# Binder variants against a Photobacterium AIG2-like protein

The target was a gamma-glutamylcyclotransferase AIG2-like domain-containing protein from Photobacterium.

Target sequence: MLNTLFVYGTLAPEQSNAYVLSDLKGSWRKASAIGFIYPNGKGATLGYPAFVPQSEGERVQGLLFTSDELTTHWQRIDDFEGEGYDRVVITVILDDGSEQSAFVYRLSPSEM

Starting minibinder sequence: MRLRRILERARRIAERDPESYRRFMHDAKRFFRHVLPRKRDPEKILHYGRALARGFREMMERLGFSEELIEELLRNFLDHVELVAEIVERQ

Structure prediction before any mutation:
């Protein structure tokens, strides 16, 4: 099962919602993903950043969280993110130039 | 005593600006629902509560809340965080 999450917003360490992931043992690396970001959100995500994966987009900077414990916590994190975000798989680019698959909470297409 | 004061301030804010209060409380309740069953470390509750307060300020600014309202909501939230941390410590 995929055990990585690309984080571009408030779930990151030292950010406002860092408490959501803080109990999970894991590691953080610099990463980026191609797409577009609504820095203030849209619809149900207003007030918080919302990412849209898009091959014609820009490089959006973030972090890749890797943790085997994610596999037993996805429902809890999905419930926290709530309406307005969908969890999907994208390709991320790591700080060494390598690419890998990761989950991301993107802006739900219905909010677009 | 402290809980009563927190709740009385919250009531006054809600009466004056119910829509902004409801929007703020939607986000604030998620923190308390998370920390009460899982976090046993008062220092972490304080740490994450303070980080969340900084994020709440940014969010409320983006939504156009007045500075006076932001300060009232944050003070009440941080007082609540401190109370929760004290409760957890005594368990």
């Amino acid at each position: 099962m995929l055990n990585t999450l690309f984080v571009y917003g408030t779930l990151a360490p030292e950010q406002s919602n860092a408490y959501v992931l803080s109990d999970l043992k894991g590691s953080w690396r610099k990463a980026s993903a191609i797409g577009f970001i609504y820095p203030n959100g849209k619809g149900a995500t207003l007030g918080y950043p919302a990412f849209v994966p898009q091959s014609e987009g820009e490089r959006v900077q973030g972090l890749l969280f890797t943790s085997d414990e994610l596999t037993t916590h996805w429902q809890r994190i999905d419930d926290f993110e709530g309406e307005g975000y969908d969890r999907v798989v994208i390709t991320v680019i790591l700080d060494d130039g390598s690419e890998q698959s990761a989950f991301v909470y993107r802006l739900s297409p219905s909010e677009m | 005593m402290r809980l009563r004061r927190i709740l009385e301030r919250a009531r006054r804010i809600a009466e004056r600006d119910p829509e902004s209060y409801r929007r703020f409380m939607h986000d604030a309740k998620r923190f308390f629902r998370h920390v009460l069953p899982r976090k046993r470390d008062p220092e972490k509750i304080l740490h994450y509560g303070r980080a969340l307060a900084r994020g709440f300020r940014e969010m409320m600014e983006r939504l156009g809340f007045s500075e006076e309202l932001i300060e009232e909501l944050l003070r009440n939230f941080l007082d609540h965080v401190e109370l929760v941390a004290e409760i957890v410590e005594r368990q």

All structures and changes in binding described here were predicted by computation, and none was measured.

## Candidate 1: F31L

In helix 2 of the binder, F31 rested against target Y19. Replacing it with leucine was predicted to weaken binding greatly, and the variant could not be placed reliably on the target. Leucine is also hydrophobic, so Y19 probably favored the size and flat face of an aromatic ring. The starting design remained the current lead.

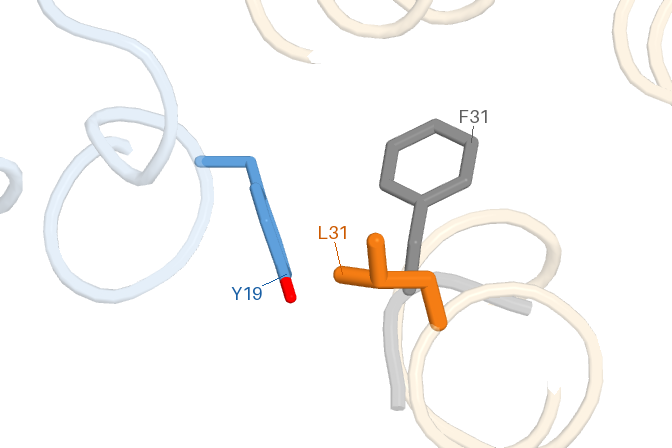
F31L beside target Y19, with the variant overlaid on the earlier pose, the old side chain gray, the new one orange and the target blue. Only one of the repeated predictions is pictured each time, with dashes for its possible hydrogen bonds; a bond that most other predictions lack is treated as absent in the text.

## Candidate 2: R62H

Binder R62, in helix 3, lay against target N40 and hydrogen-bonded to it and to the G47 backbone. With histidine there, the score was essentially unchanged, and the mutation was not kept. H62 still touched N40 but made neither hydrogen bond, suggesting that those bonds added little.

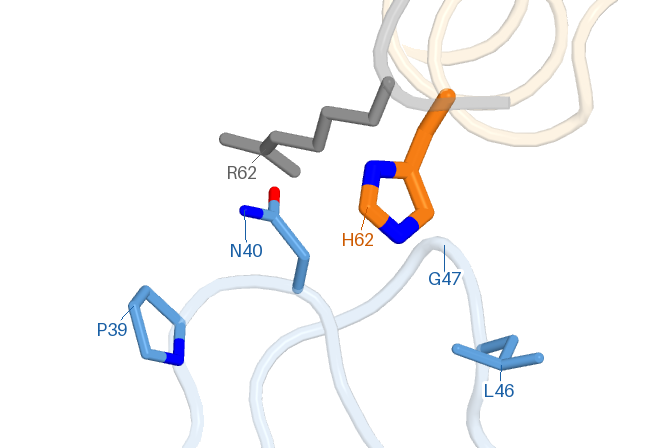
R62H with target P39, N40, L46 and G47.

## Candidate 3: R38A

Alanine replaced binder R38, a helix 2 residue whose positive charge sat near that of target R76. The candidate was inferior by the score and had no dependable binding pose. Removing repulsion should help in principle, so the long side chain may have supplied something that alanine could not, such as surface coverage.

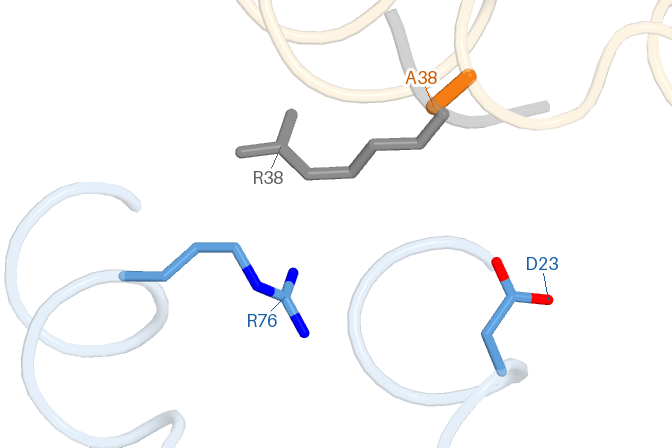
R38A near target D23 and R76.

## Candidate 4: R23V

Binder R23, in helix 2, donated a hydrogen bond to the backbone of target L46. Valine left predicted binding about the same and was not carried forward. V23 made no persistent target contact, so the hydrogen bond appeared dispensable.

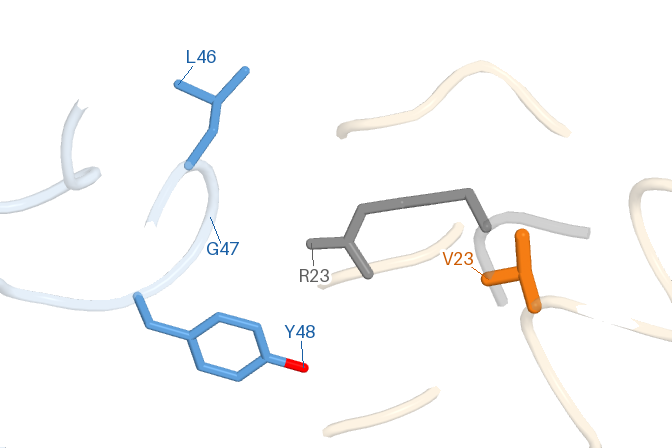
R23V with target L46, G47 and Y48.

## Candidate 5: Y48S

The binder's Y48, in helix 3, nestled against target A18, Y19 and S22 and hydrogen-bonded to S22. Mutation to serine was predicted to weaken binding, and the pose became uncertain. Serine retained a hydroxyl but probably lacked the reach and surface to cover this stretch of target helix.

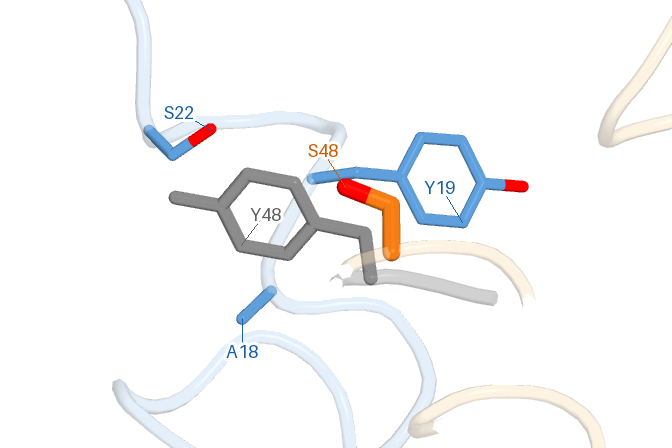
Binder Y48S with target A18, Y19 and S22.

## Candidate 6: D27I, K39N and L52N

Three binder residues changed together. D27 in helix 2 had touched and hydrogen-bonded to target Y48. Loop residue K39 had formed a hydrogen bond to target S22 and a salt bridge with D23, while L52 in helix 3 had contacted target S16 and Y19.

By the score, the combination was inferior to the current lead, and no reliable pose emerged. Lost polar pairing or lost hydrophobic contact could have been responsible, but the effects could not be separated.

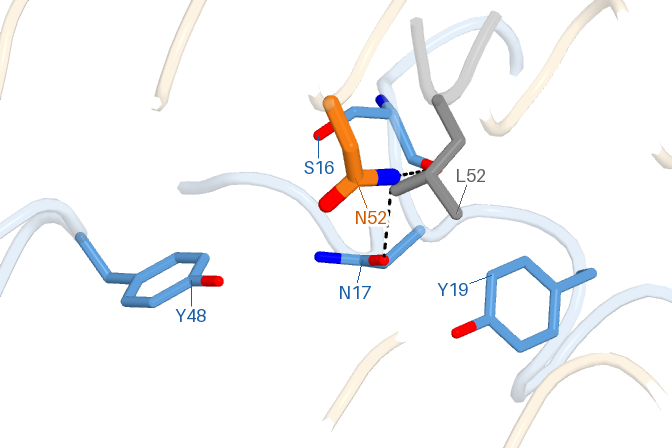
L52N with target S16, N17, Y19 and Y48.

## Candidate 7: R23G

Binder R23, the partner of the target L46 backbone, was next changed to glycine. Binding was predicted to weaken, with no well-defined placement on the target. Valine had lost the same hydrogen bond without penalty, so the likelier cause was that flexible glycine destabilized helix 2.

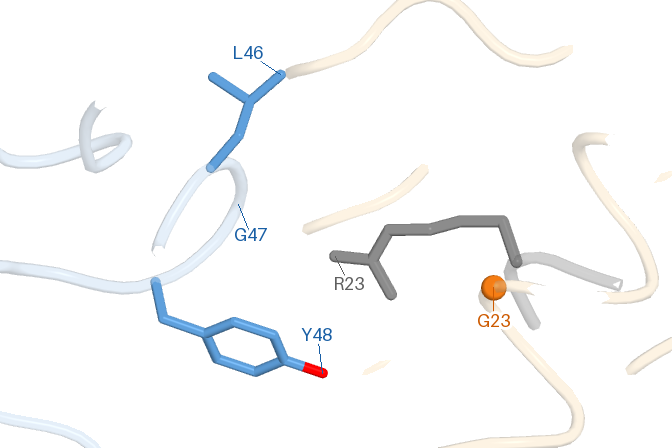
R23G with target L46, G47 and Y48.

## Candidate 8: A51L

Leucine replaced binder A51 in helix 3, which only grazed target Q15 and S16. This candidate was superior by the score and became the current lead.

L51 pressed against target E14, and binder R54 gained a hydrogen bond to the E14 backbone. The longer side chain probably filled a gap beside this loop, since even glutamate offers nonpolar carbons for packing. That apparently outweighed the packing lost between binder D27 and target Y48, and between binder L52 and target Y19.

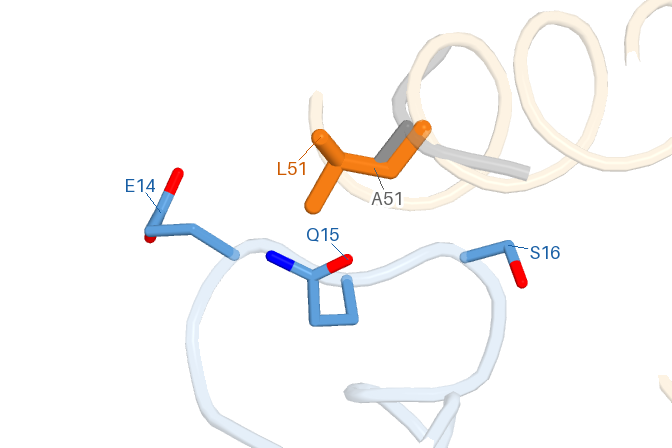
A51L beside target E14, Q15 and S16.

## Candidate 9: L51V, M59Q and R62H

All three mutations fell in binder helix 3. L51 had contacted target E14, M59 had lain against target G47 and Y48, and R62 had hydrogen-bonded to target N40 and G47. The candidate scored about level with the current lead, which was retained.

V51 only skimmed the E14 loop, and binder K39 and R54 lost their polar contacts. However, Q59 touched target L46 and hydrogen-bonded to the L46 and G47 backbones, H62 bonded to target N40, and binder R23, H26 and D27 reached target T45. Gains and losses may have cancelled.

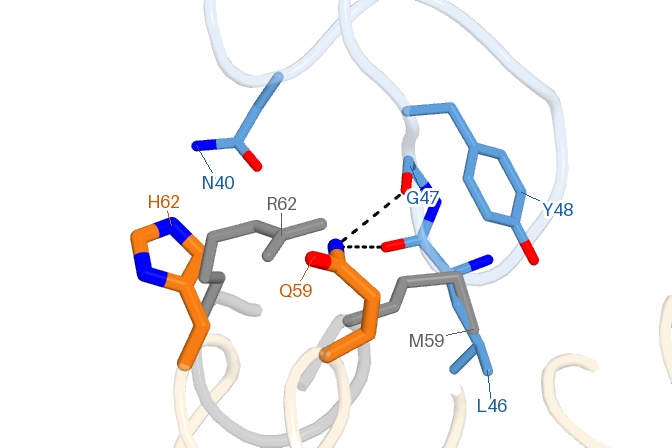
M59Q and R62H with target N40, L46, G47 and Y48.

## Candidate 10: L51K

Lysine took the place of binder L51, which sat against target E14. The result was far inferior by the score and lacked a trustworthy pose. Although lysine could in principle pair with glutamate, the site seemed to favor nonpolar contact, perhaps because partly burying a charge was costly.

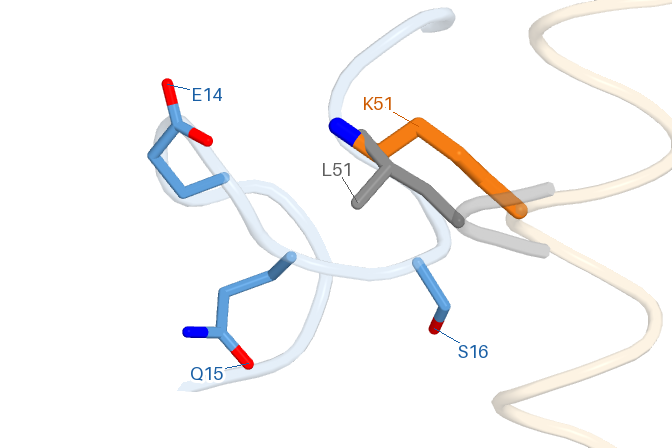
L51K beside target E14, Q15 and S16.

## Candidate 11: D27E, L51S and L63D

Before mutation, binder D27 hydrogen-bonded to target Y48, while L51 and L63 in binder helix 3 contacted target E14 and L46, respectively. Together the changes were predicted to weaken binding sharply, leaving the pose unresolved. Exchanging two leucines for polar residues plausibly removed useful packing, though no single mutation could be blamed.

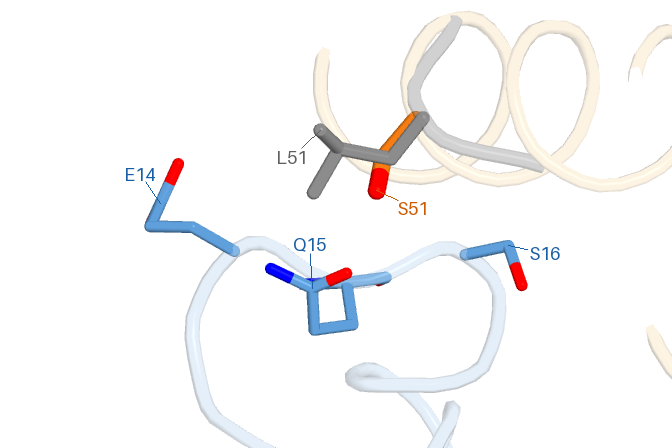
L51S near target E14, Q15 and S16, with the variant overlaid on the earlier pose.

## Candidate 12: L51T

Binder L51, the neighbor of target E14, became threonine. The score rated this variant inferior to the current lead.

T51 made only glancing contact with target E14, Q15 and S16. Binder K39 and R54 lost their polar contacts, although binder R40 gained a salt bridge with target D23. Threonine was probably too short and polar. Similarly sized valine had been tolerated, but alongside mutations that may have compensated.

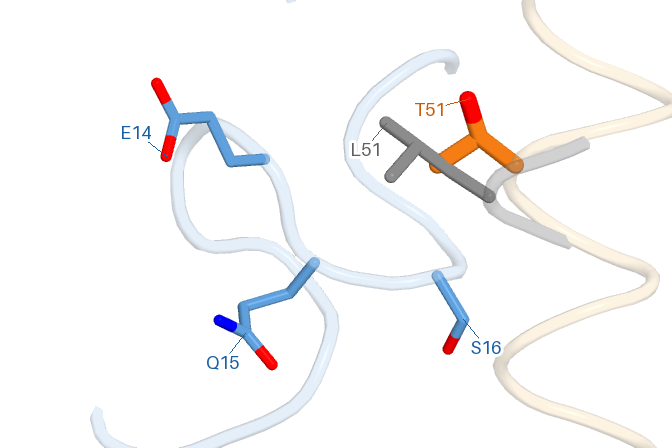
L51T beside target E14, Q15 and S16.

## Candidate 13: F65Y

This mutation added a hydroxyl to binder F65, a loop residue without lasting target contact. It was predicted to strengthen binding and joined A51L in the current lead.

Y65 made no lasting contact either. Elsewhere, binder F31 gained a backbone hydrogen bond to target Y19, and binder K39 lost its links to target S22 and D23. These contacts did not clearly explain the gain.

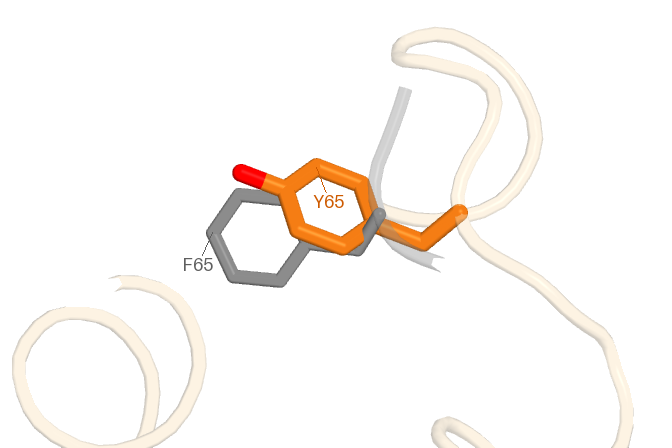
F65Y, with no target residue near enough to be drawn.

## Candidate 14: M59A

Binder M59, which lay across target G47 and Y48, was shortened to alanine. The variant proved inferior by the score. A59 scarcely reached G47, suggesting that this position needed a longer side chain, as methionine and glutamine both provided.

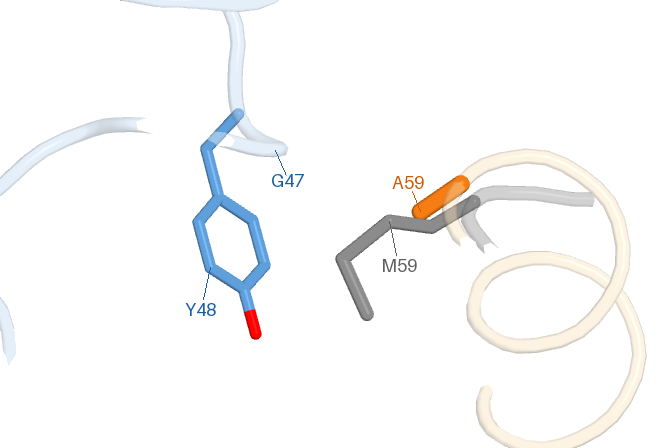
M59A with target G47 and Y48.

## Candidate 15: R23D, R30S and L51A

Binder R23 had hydrogen-bonded to the target L46 backbone. R30, also in helix 2, had leaned on target F80 and bonded to its backbone, and binder L51 had contacted target E14. Mutating all three was predicted to weaken binding substantially, and no credible pose was found.

Returning to A51 presumably surrendered the earlier gain. Losing two arginines while adding an aspartate may also have suited this rather acidic site poorly, but the individual contributions were unknown.

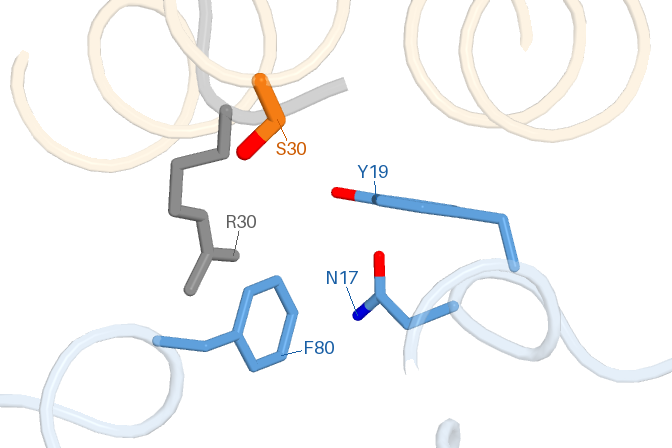
R30S with target N17, Y19 and F80, with the variant overlaid on the earlier pose.

## Candidate 16: V35I, R38L and L52F

In binder helix 2, V35 had no consistent target contact and R38 sat near the like-charged target R76. In helix 3, L52 touched target S16. The triple mutant was superior by the score and became the current lead.

I35 reached target Y19 and L38 settled against target R76, whereas F52 only brushed target S16 and N17. Binder H34 gained contact with target F80 and binder K39 regained its links to target S22 and D23, while binder F31 and H34 lost their hydrogen bonds to Y19. Leucine may have relieved repulsion while keeping bulk that alanine had lacked, although none of these mutations was tested alone.

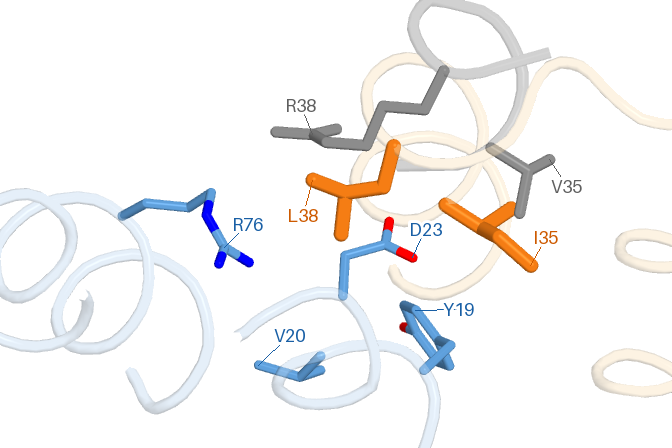
R38L and V35I with target Y19, V20, D23 and R76.

## The final design

Candidate 16 was the best overall, carrying V35I, R38L, A51L, L52F and F65Y. It was far superior to the start by the score, and its interface was predicted with confidence.

Final sequence: MRLRRILERARRIAERDPESYRRFMHDAKRFFRHILPLKRDPEKILHYGRLFARGFREMMERLGYSEELIEELLRNFLDHVELVAEIVERQ

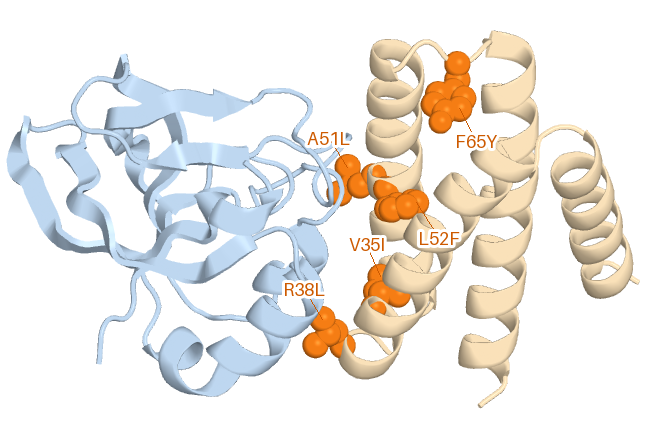
The whole final complex, with the target pale blue, the binder pale orange and side chains that differ from the start as orange spheres.

## What this target wants from a binder

The predictions favored large side chains around target Y19. The binder's aromatic F31 and Y48 each suffered from a smaller replacement, and H34 and I35 completed that patch. Beside target E14, binder position 51 did best with leucine, outperforming alanine, threonine and especially lysine. Position 59 favored a side chain long enough to reach target G47.

Opposite target R76, the best combination had an uncharged, fairly bulky leucine at binder position 38. Tyrosine was preferred at position 65 for unclear reasons. Binder D27, R30, K39 and R54 supplied polar contacts whose individual worth was untested, while the hydrogen bonds of R23 and R62 appeared expendable.

The predictions argued against glycine at binder position 23, alanine at 38 or 59, and combinations that put polar residues at 52 or 63. Overall, they favored filling gaps with hydrophobic side chains while preserving the aromatic contacts.